Client: The target is the non-heme iron oxygenase ferredoxin subunit from Betaproteobacteria: MNTNWTDLMPLTDSFEGEVVRVELANKNLAIYQINGKVYCTDNQCTHGNALLSDGVIDGYEIECPFHQGRFDIRDGRVMCDPAEKALKSYPILIKEDRIWVDLN

The starting nanobody, numbered sequentially, is: QVQLQESGGGLVQAGGSLRLSCAASGRIFSKYIFGWFRQAPGKEREFVAAIVWRYGSTNYADSVKGRFTISRDNAKNTVYLQMNSLKPEDTAVYYCAAGRLGTRPDAYDYWGQGTQVTVSS

The two are predicted to dock like this:
């Protein structure tokens, strides 16, 4: 196991087209599955007080609930107003049917 | 189908507090959004606050931010509206509503009957 990787969740708890929340002691993460690949960003919308895990996935974009800000799930970049600040995204590793993340 | 029943309304002096409850029965999907709306006599119904059932993201009308708090209790299938620092302009019938996430706020599918809140000066 790579010492930089944090074990998050079973792969079987992530579903195509869905986003779920994973809370760690000092991180709140959003985990997405799109076209068979898993992605990870911070879960707090950078534009307002909402969680991206409560948002709506459209292609490779996640729309923040209530405020219509959109971000690219793959790298966290801003896609439209009112969002102005990118999400932090994290590398993902699938190993032994579990999802691992590099938080560094 | 979801049925919604509000409670907790009443008469309160300005500066006071009330907590409204919205009991939901029937099947609740995690992607439901629950909202509070209010309507004063002679005015159109207006949005107050909303919460996404699954993870609890919230949104508030500017007129109530900092004074009102929406919350929910998954075990009791209940949504709450804690109303603090009440003003006479908060007087209205308050309605609980529910719809699927992605639905515009004015197009919620399910509505309660409403509960009266009256704030005396």

Consultant: All structures and binding outcomes here are computed predictions, not measurements.

Client: What about arginine in place of the nanobody's Lys31 and tryptophan in place of Tyr55?

Consultant: Lys31 forms a salt bridge with target Glu18. Tyr55, in CDR2, lies against target Val20, Arg21, Ser53 and Asp54, hydrogen-bonding to Arg21's backbone. The mutant ranks far worse, with no dependable pose. Arginine keeps the charge, so tryptophan's bulk and missing hydroxyl are the likelier cause.

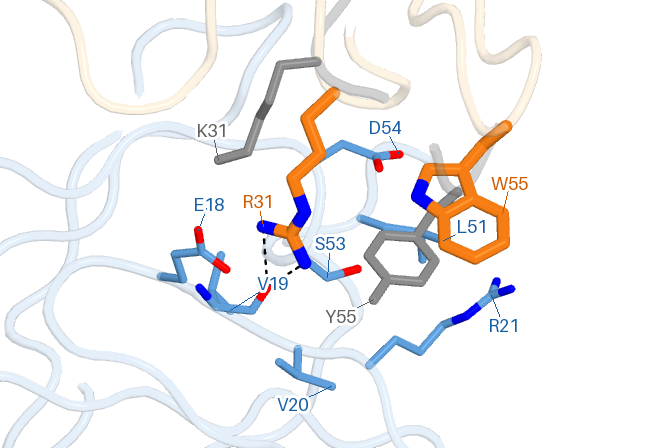
Tryptophan at 55 and arginine at 31 near target Glu18, Arg21 and Asp54, with old side chains gray, new ones orange and target residues blue. The close-ups each come from a single predicted structure, whose polar contacts are dashed; a bond that most other predictions lack is treated as absent in the text.

Client: Tyrosine in place of Gly56, with tryptophan in place of Asn59?

Consultant: Gly56's backbone hydrogen-bonds to target Asp54, and Asn59 touches target Phe66. The predicted loss is large, and the binder's placement becomes uncertain. Either ring might crowd CDR2.

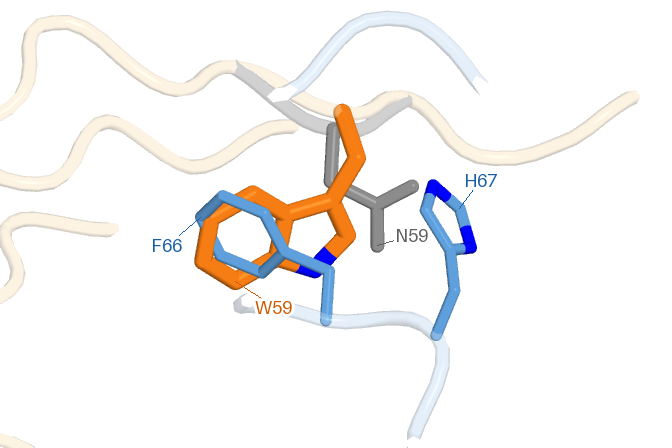
Tryptophan at 59, overlaid on the earlier pose, near target Phe66 and His67.

Client: Arginine in place of Ile33, asparagine in place of Val52, and prolines in place of Tyr55 and Ser57?

Consultant: Ile33 and Val52 contact target Phe66. Tyr55 and Ser57 hydrogen-bond to target Asp54, and Ser57 also to target Leu51's backbone. This ranks far worse, without a reliable complex. Prolines lack backbone NH groups to offer Asp54, and polar groups may suit Phe66 poorly.

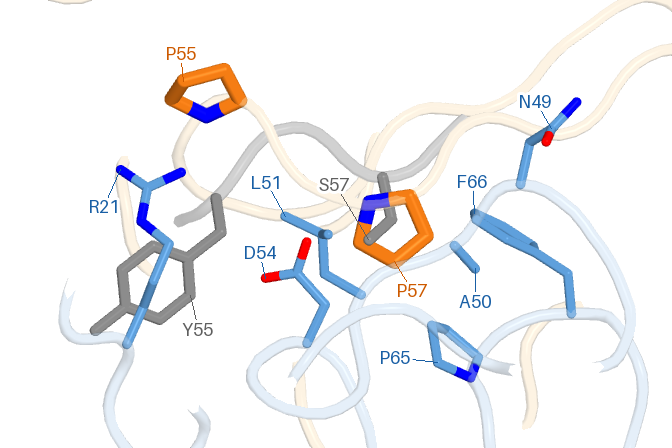
Prolines at 55 and 57, overlaid on the earlier pose, near target Leu51 and Asp54.

Client: Phenylalanine in place of Ser57, and valine in place of Leu101?

Consultant: Ser57 nestles against target Ala50 and Asp54, while Leu101, in CDR3, meets target Asp54 and Val56. A large predicted loss follows, with no clear pose. Phenylalanine cannot replace serine's hydroxyl, though the shorter valine may contribute.

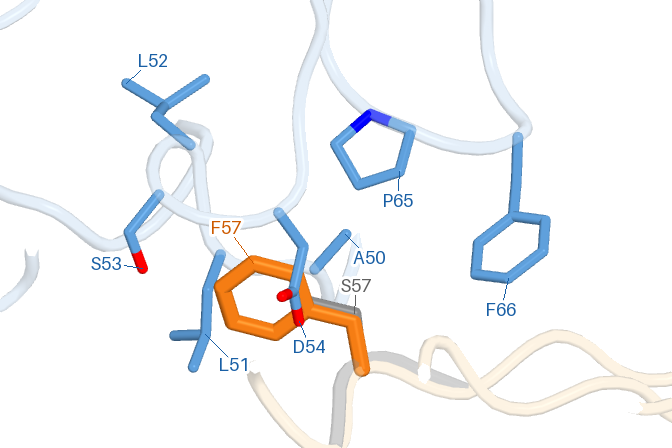
Phenylalanine at 57, overlaid on the earlier pose, near target Ala50, Leu51 and Asp54.

Client: Lysine in place of Tyr55, tyrosine in place of Gly56, isoleucine in place of Asn59 and asparagine in place of Leu101?

Consultant: Asn59 touches target Phe66, and the others all contact target Asp54. The mutant ranks far worse and finds no convincing placement. Disturbing Asp54's surroundings from both loops may be too much.

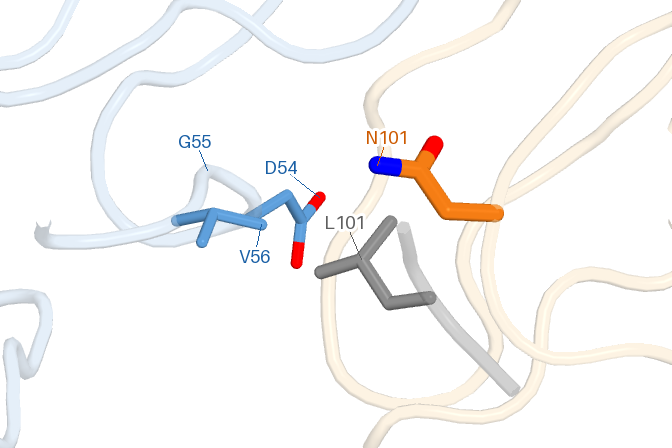
Asparagine at 101, overlaid on the earlier pose, near target Asp54 and Val56.

Client: Methionine in place of Tyr55, leucine in place of Thr58, tryptophan in place of Asn59 and methionine in place of Gly102?

Consultant: Tyr55 bonds to target Arg21 and Asn59 meets target Phe66. Thr58 only grazes target Asn49 and Phe66, and Gly102 brushes target Val56. Predicted binding drops sharply, leaving no trustworthy pose. Losing tyrosine's ring and hydroxyl is one plausible cause.

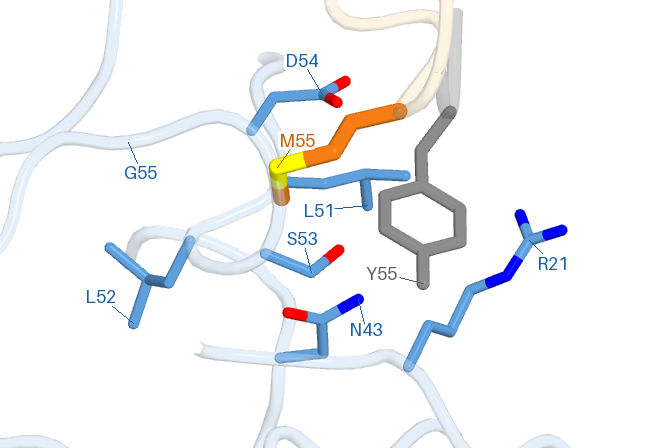
Methionine at 55, overlaid on the earlier pose, near target Arg21, Ser53 and Asp54.

Client: Histidine in place of Ser57, and leucine in place of Asn59?

Consultant: Ser57 bonds to target Leu51 and Asp54, and Asn59 adjoins target Phe66. It ranks far worse, with the pose unresolved. Histidine can hydrogen-bond, but may be too big for serine's niche.

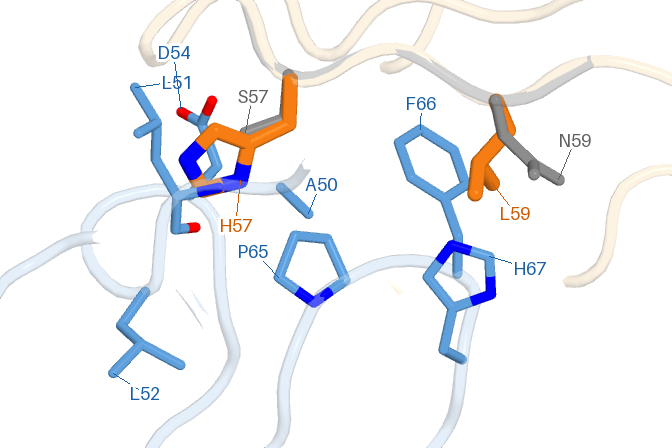
Histidine at 57 and leucine at 59, overlaid on the earlier pose, near target Asp54 and Phe66.

Client: Tyrosine in place of Ser57, and glycine in place of Leu101?

Consultant: Both original residues touch target Asp54, and Leu101 also covers target Val56. The result is a large predicted loss without a settled complex. Tyrosine's hydroxyl probably sits too far out to mimic serine's, and glycine offers no side chain for packing.

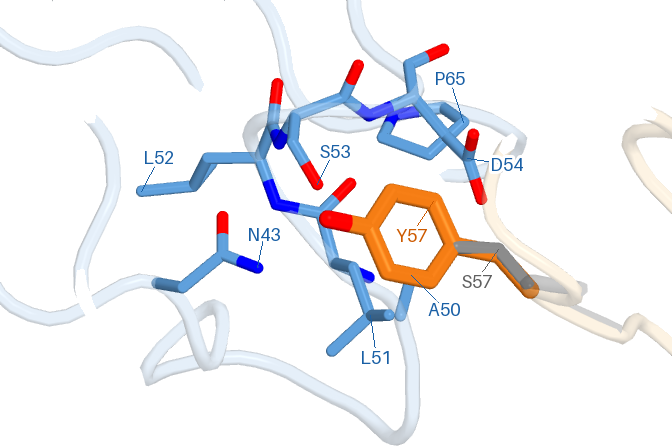
Tyrosine at 57, overlaid on the earlier pose, near target Leu51 and Asp54.

Client: Alanine in place of Val52, and isoleucine in place of Asn59?

Consultant: Both original residues contact target Phe66, and Val52 also target Asp54. This ranks better and becomes the running best. Ala52 touches only Asp54, while Ile59 reaches Phe66 and target His67. Binder Ile33, Ser57 and Leu101 gain target Pro65, Phe66 and Glu63, respectively. The smaller alanine may let the loops settle closer.

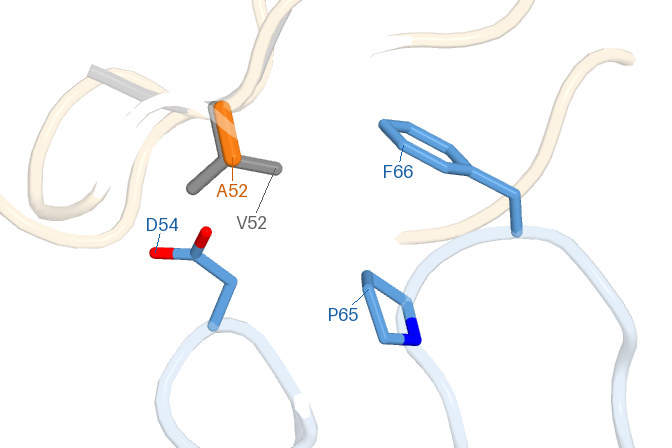
Alanine at 52 near target Asp54, Pro65 and Phe66.

Client: Lysines in place of Gly56 and Ser57?

Consultant: Both original residues hydrogen-bond to target Asp54. The mutant ranks far worse than the running best, with no credible pose. Despite their complementary charge, long lysines probably disrupt this close-fitting stretch.

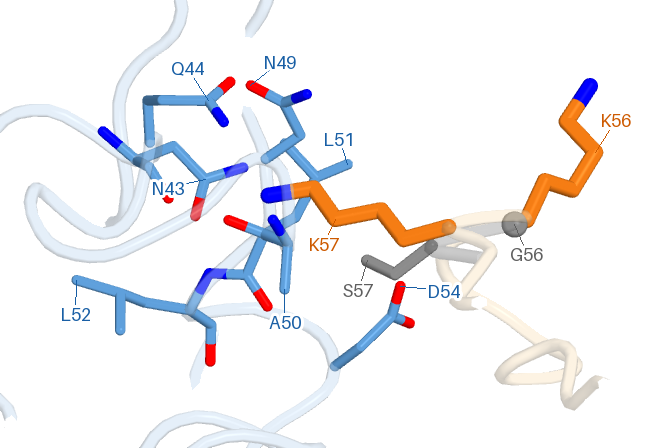
Lysines at 56 and 57, overlaid on the earlier pose, near target Leu51 and Asp54.

Client: Asparagine in place of Ile59, and proline in place of Leu101?

Consultant: Ile59 rests on target Phe66 and His67, and Leu101 on target Val56, Glu63 and Pro65. The ranking is about level, so the running best stands. Asn59 hydrogen-bonds to His67, and binder Lys31 to target Ser53's backbone. Pro101 keeps only Val56, binder Ile33 and Gly102 lose Pro65, and Gly56 loses its bond to target Asp54. These changes may offset each other.

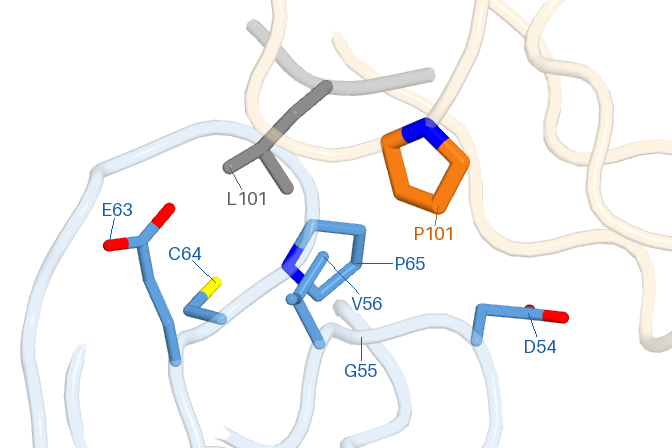
Proline at 101 near target Val56, Glu63 and Pro65.

Client: Threonine in place of Ile28, asparagine in place of Ile59, isoleucine in place of Leu101 and alanine in place of Asp109?

Consultant: Ile28 and Asp109 make no lasting target contact, while Ile59 and Leu101 sit as just described. This brings a predicted gain, and the new running best carries all four mutations. Asn59 hydrogen-bonds to target His67, Ile101 retains leucine's partners, and Thr28 and Ala109 stay uninvolved. Adding that bond while preserving hydrophobic packing may help, but no mutation can be credited alone.

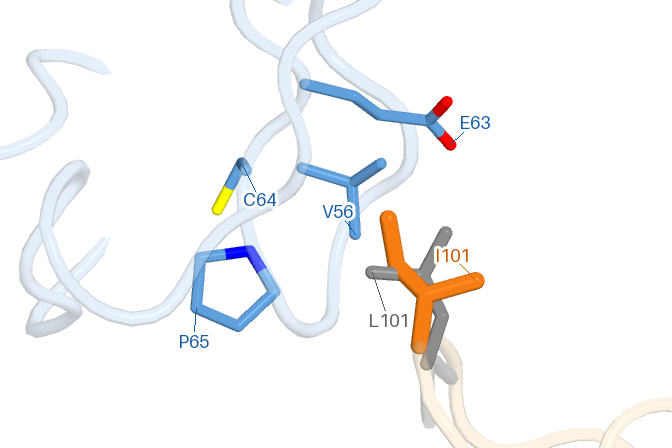
Isoleucine at 101 near target Val56, Glu63 and Pro65.

Client: Valine in place of Tyr55, and serine in place of Gly102?

Consultant: Tyr55 bonds to target Arg21's backbone, and Gly102 now makes a backbone-to-backbone hydrogen bond with target Pro65. The predicted loss is large, with no firm pose. Valine lacks tyrosine's reach, and serine might distort CDR3.

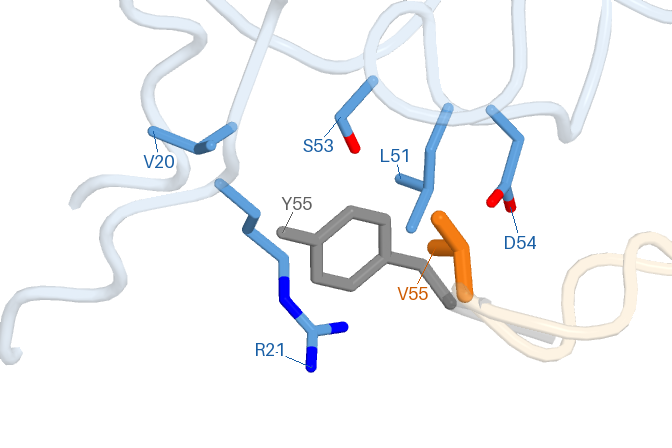
Valine at 55, overlaid on the earlier pose, near target Arg21 and Asp54.

Client: Valine in place of Ile33, tyrosine in place of Ser57, and glycines in place of Ile101 and Ala107?

Consultant: Ile33 and Ile101 flank target Pro65, Ser57 bonds to target Asp54, and Ala107 has no stable contact. It ranks far worse, without a dependable placement. The pairing of Tyr57 and Gly101 recurs, again suggesting crowding and lost packing.

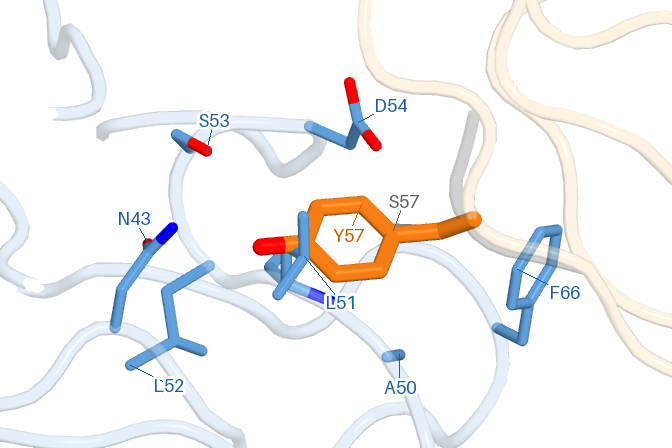
Tyrosine at 57, overlaid on the earlier pose, near target Leu51, Asp54 and Phe66.

Client: Leucine in place of Ile33, and phenylalanine in place of Tyr55?

Consultant: Ile33 leans on target Pro65 and Phe66, and Tyr55 bonds to target Arg21. The mutant ranks worse. Leu33 keeps both partners. Phe55 preserves the packing and adds target Val20, but loses the Arg21 hydrogen bond, which suggests that the hydroxyl matters.

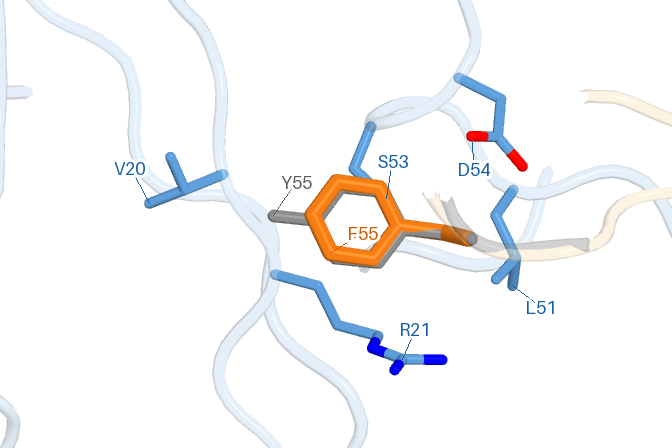
Phenylalanine at 55 near target Val20, Arg21 and Asp54.

Client: Lysines in place of Arg54 and Gly56, phenylalanine in place of Ile101 and serine in place of Thr103?

Consultant: Binder Arg54 skims target Glu18, Val19, Val20 and Asp54, and Gly56 bonds to that aspartate. Ile101 spans target Val56, Glu63 and Pro65, and Thr103 meets target Phe66. A large predicted loss results. Lys54 remains peripheral, Lys56 loses the bond, Phe101 retains only Val56, and Ser103 scarcely reaches Phe66. Asn59's bond to target His67 also disappears, suggesting a generally looser fit.

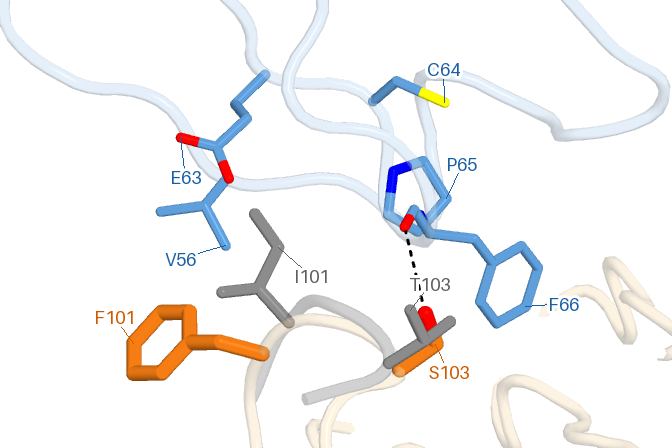
Phenylalanine at 101 and serine at 103 near target Val56, Pro65 and Phe66.

Client: Which design is best overall?

Consultant: The one with Thr28, Ala52, Ile101 and Ala109, and the original Asn59 restored. It ranks far better than the start, with moderate confidence in its predicted interface: QVQLQESGGGLVQAGGSLRLSCAASGRTFSKYIFGWFRQAPGKEREFVAAIAWRYGSTNYADSVKGRFTISRDNAKNTVYLQMNSLKPEDTAVYYCAAGRIGTRPDAYAYWGQGTQVTVSS

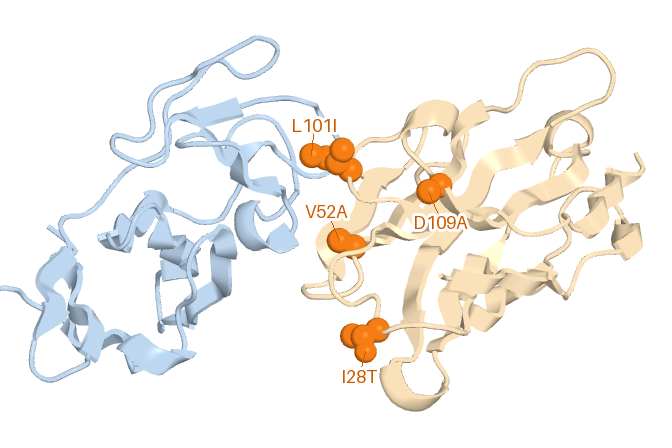
The final complex, with the target pale blue, the binder pale orange and side chains differing from the start as orange spheres.

Client: What does this target want from a binder?

Consultant: The predictions favor a compact CDR2 around target Asp54, with small Ala52, Tyr55 bonding to target Arg21, and Gly56 and Ser57 supplying close hydrogen bonds. Around target Pro65 and Phe66, they favor the packing of binder Ile33, Ala50 and Thr103, plus Gly102's backbone bond. Position 101 suits isoleucine or leucine against target Val56, Glu63 and Pro65. At the edges, Lys31 pairs with target Glu18, and position 59 accommodates asparagine or isoleucine beside target His67.

They disfavor replacing Tyr55 or putting large side chains at 56 and 57, even positively charged ones. Every such mutant ranks worse, though each carries several mutations, so individual blame remains an inference.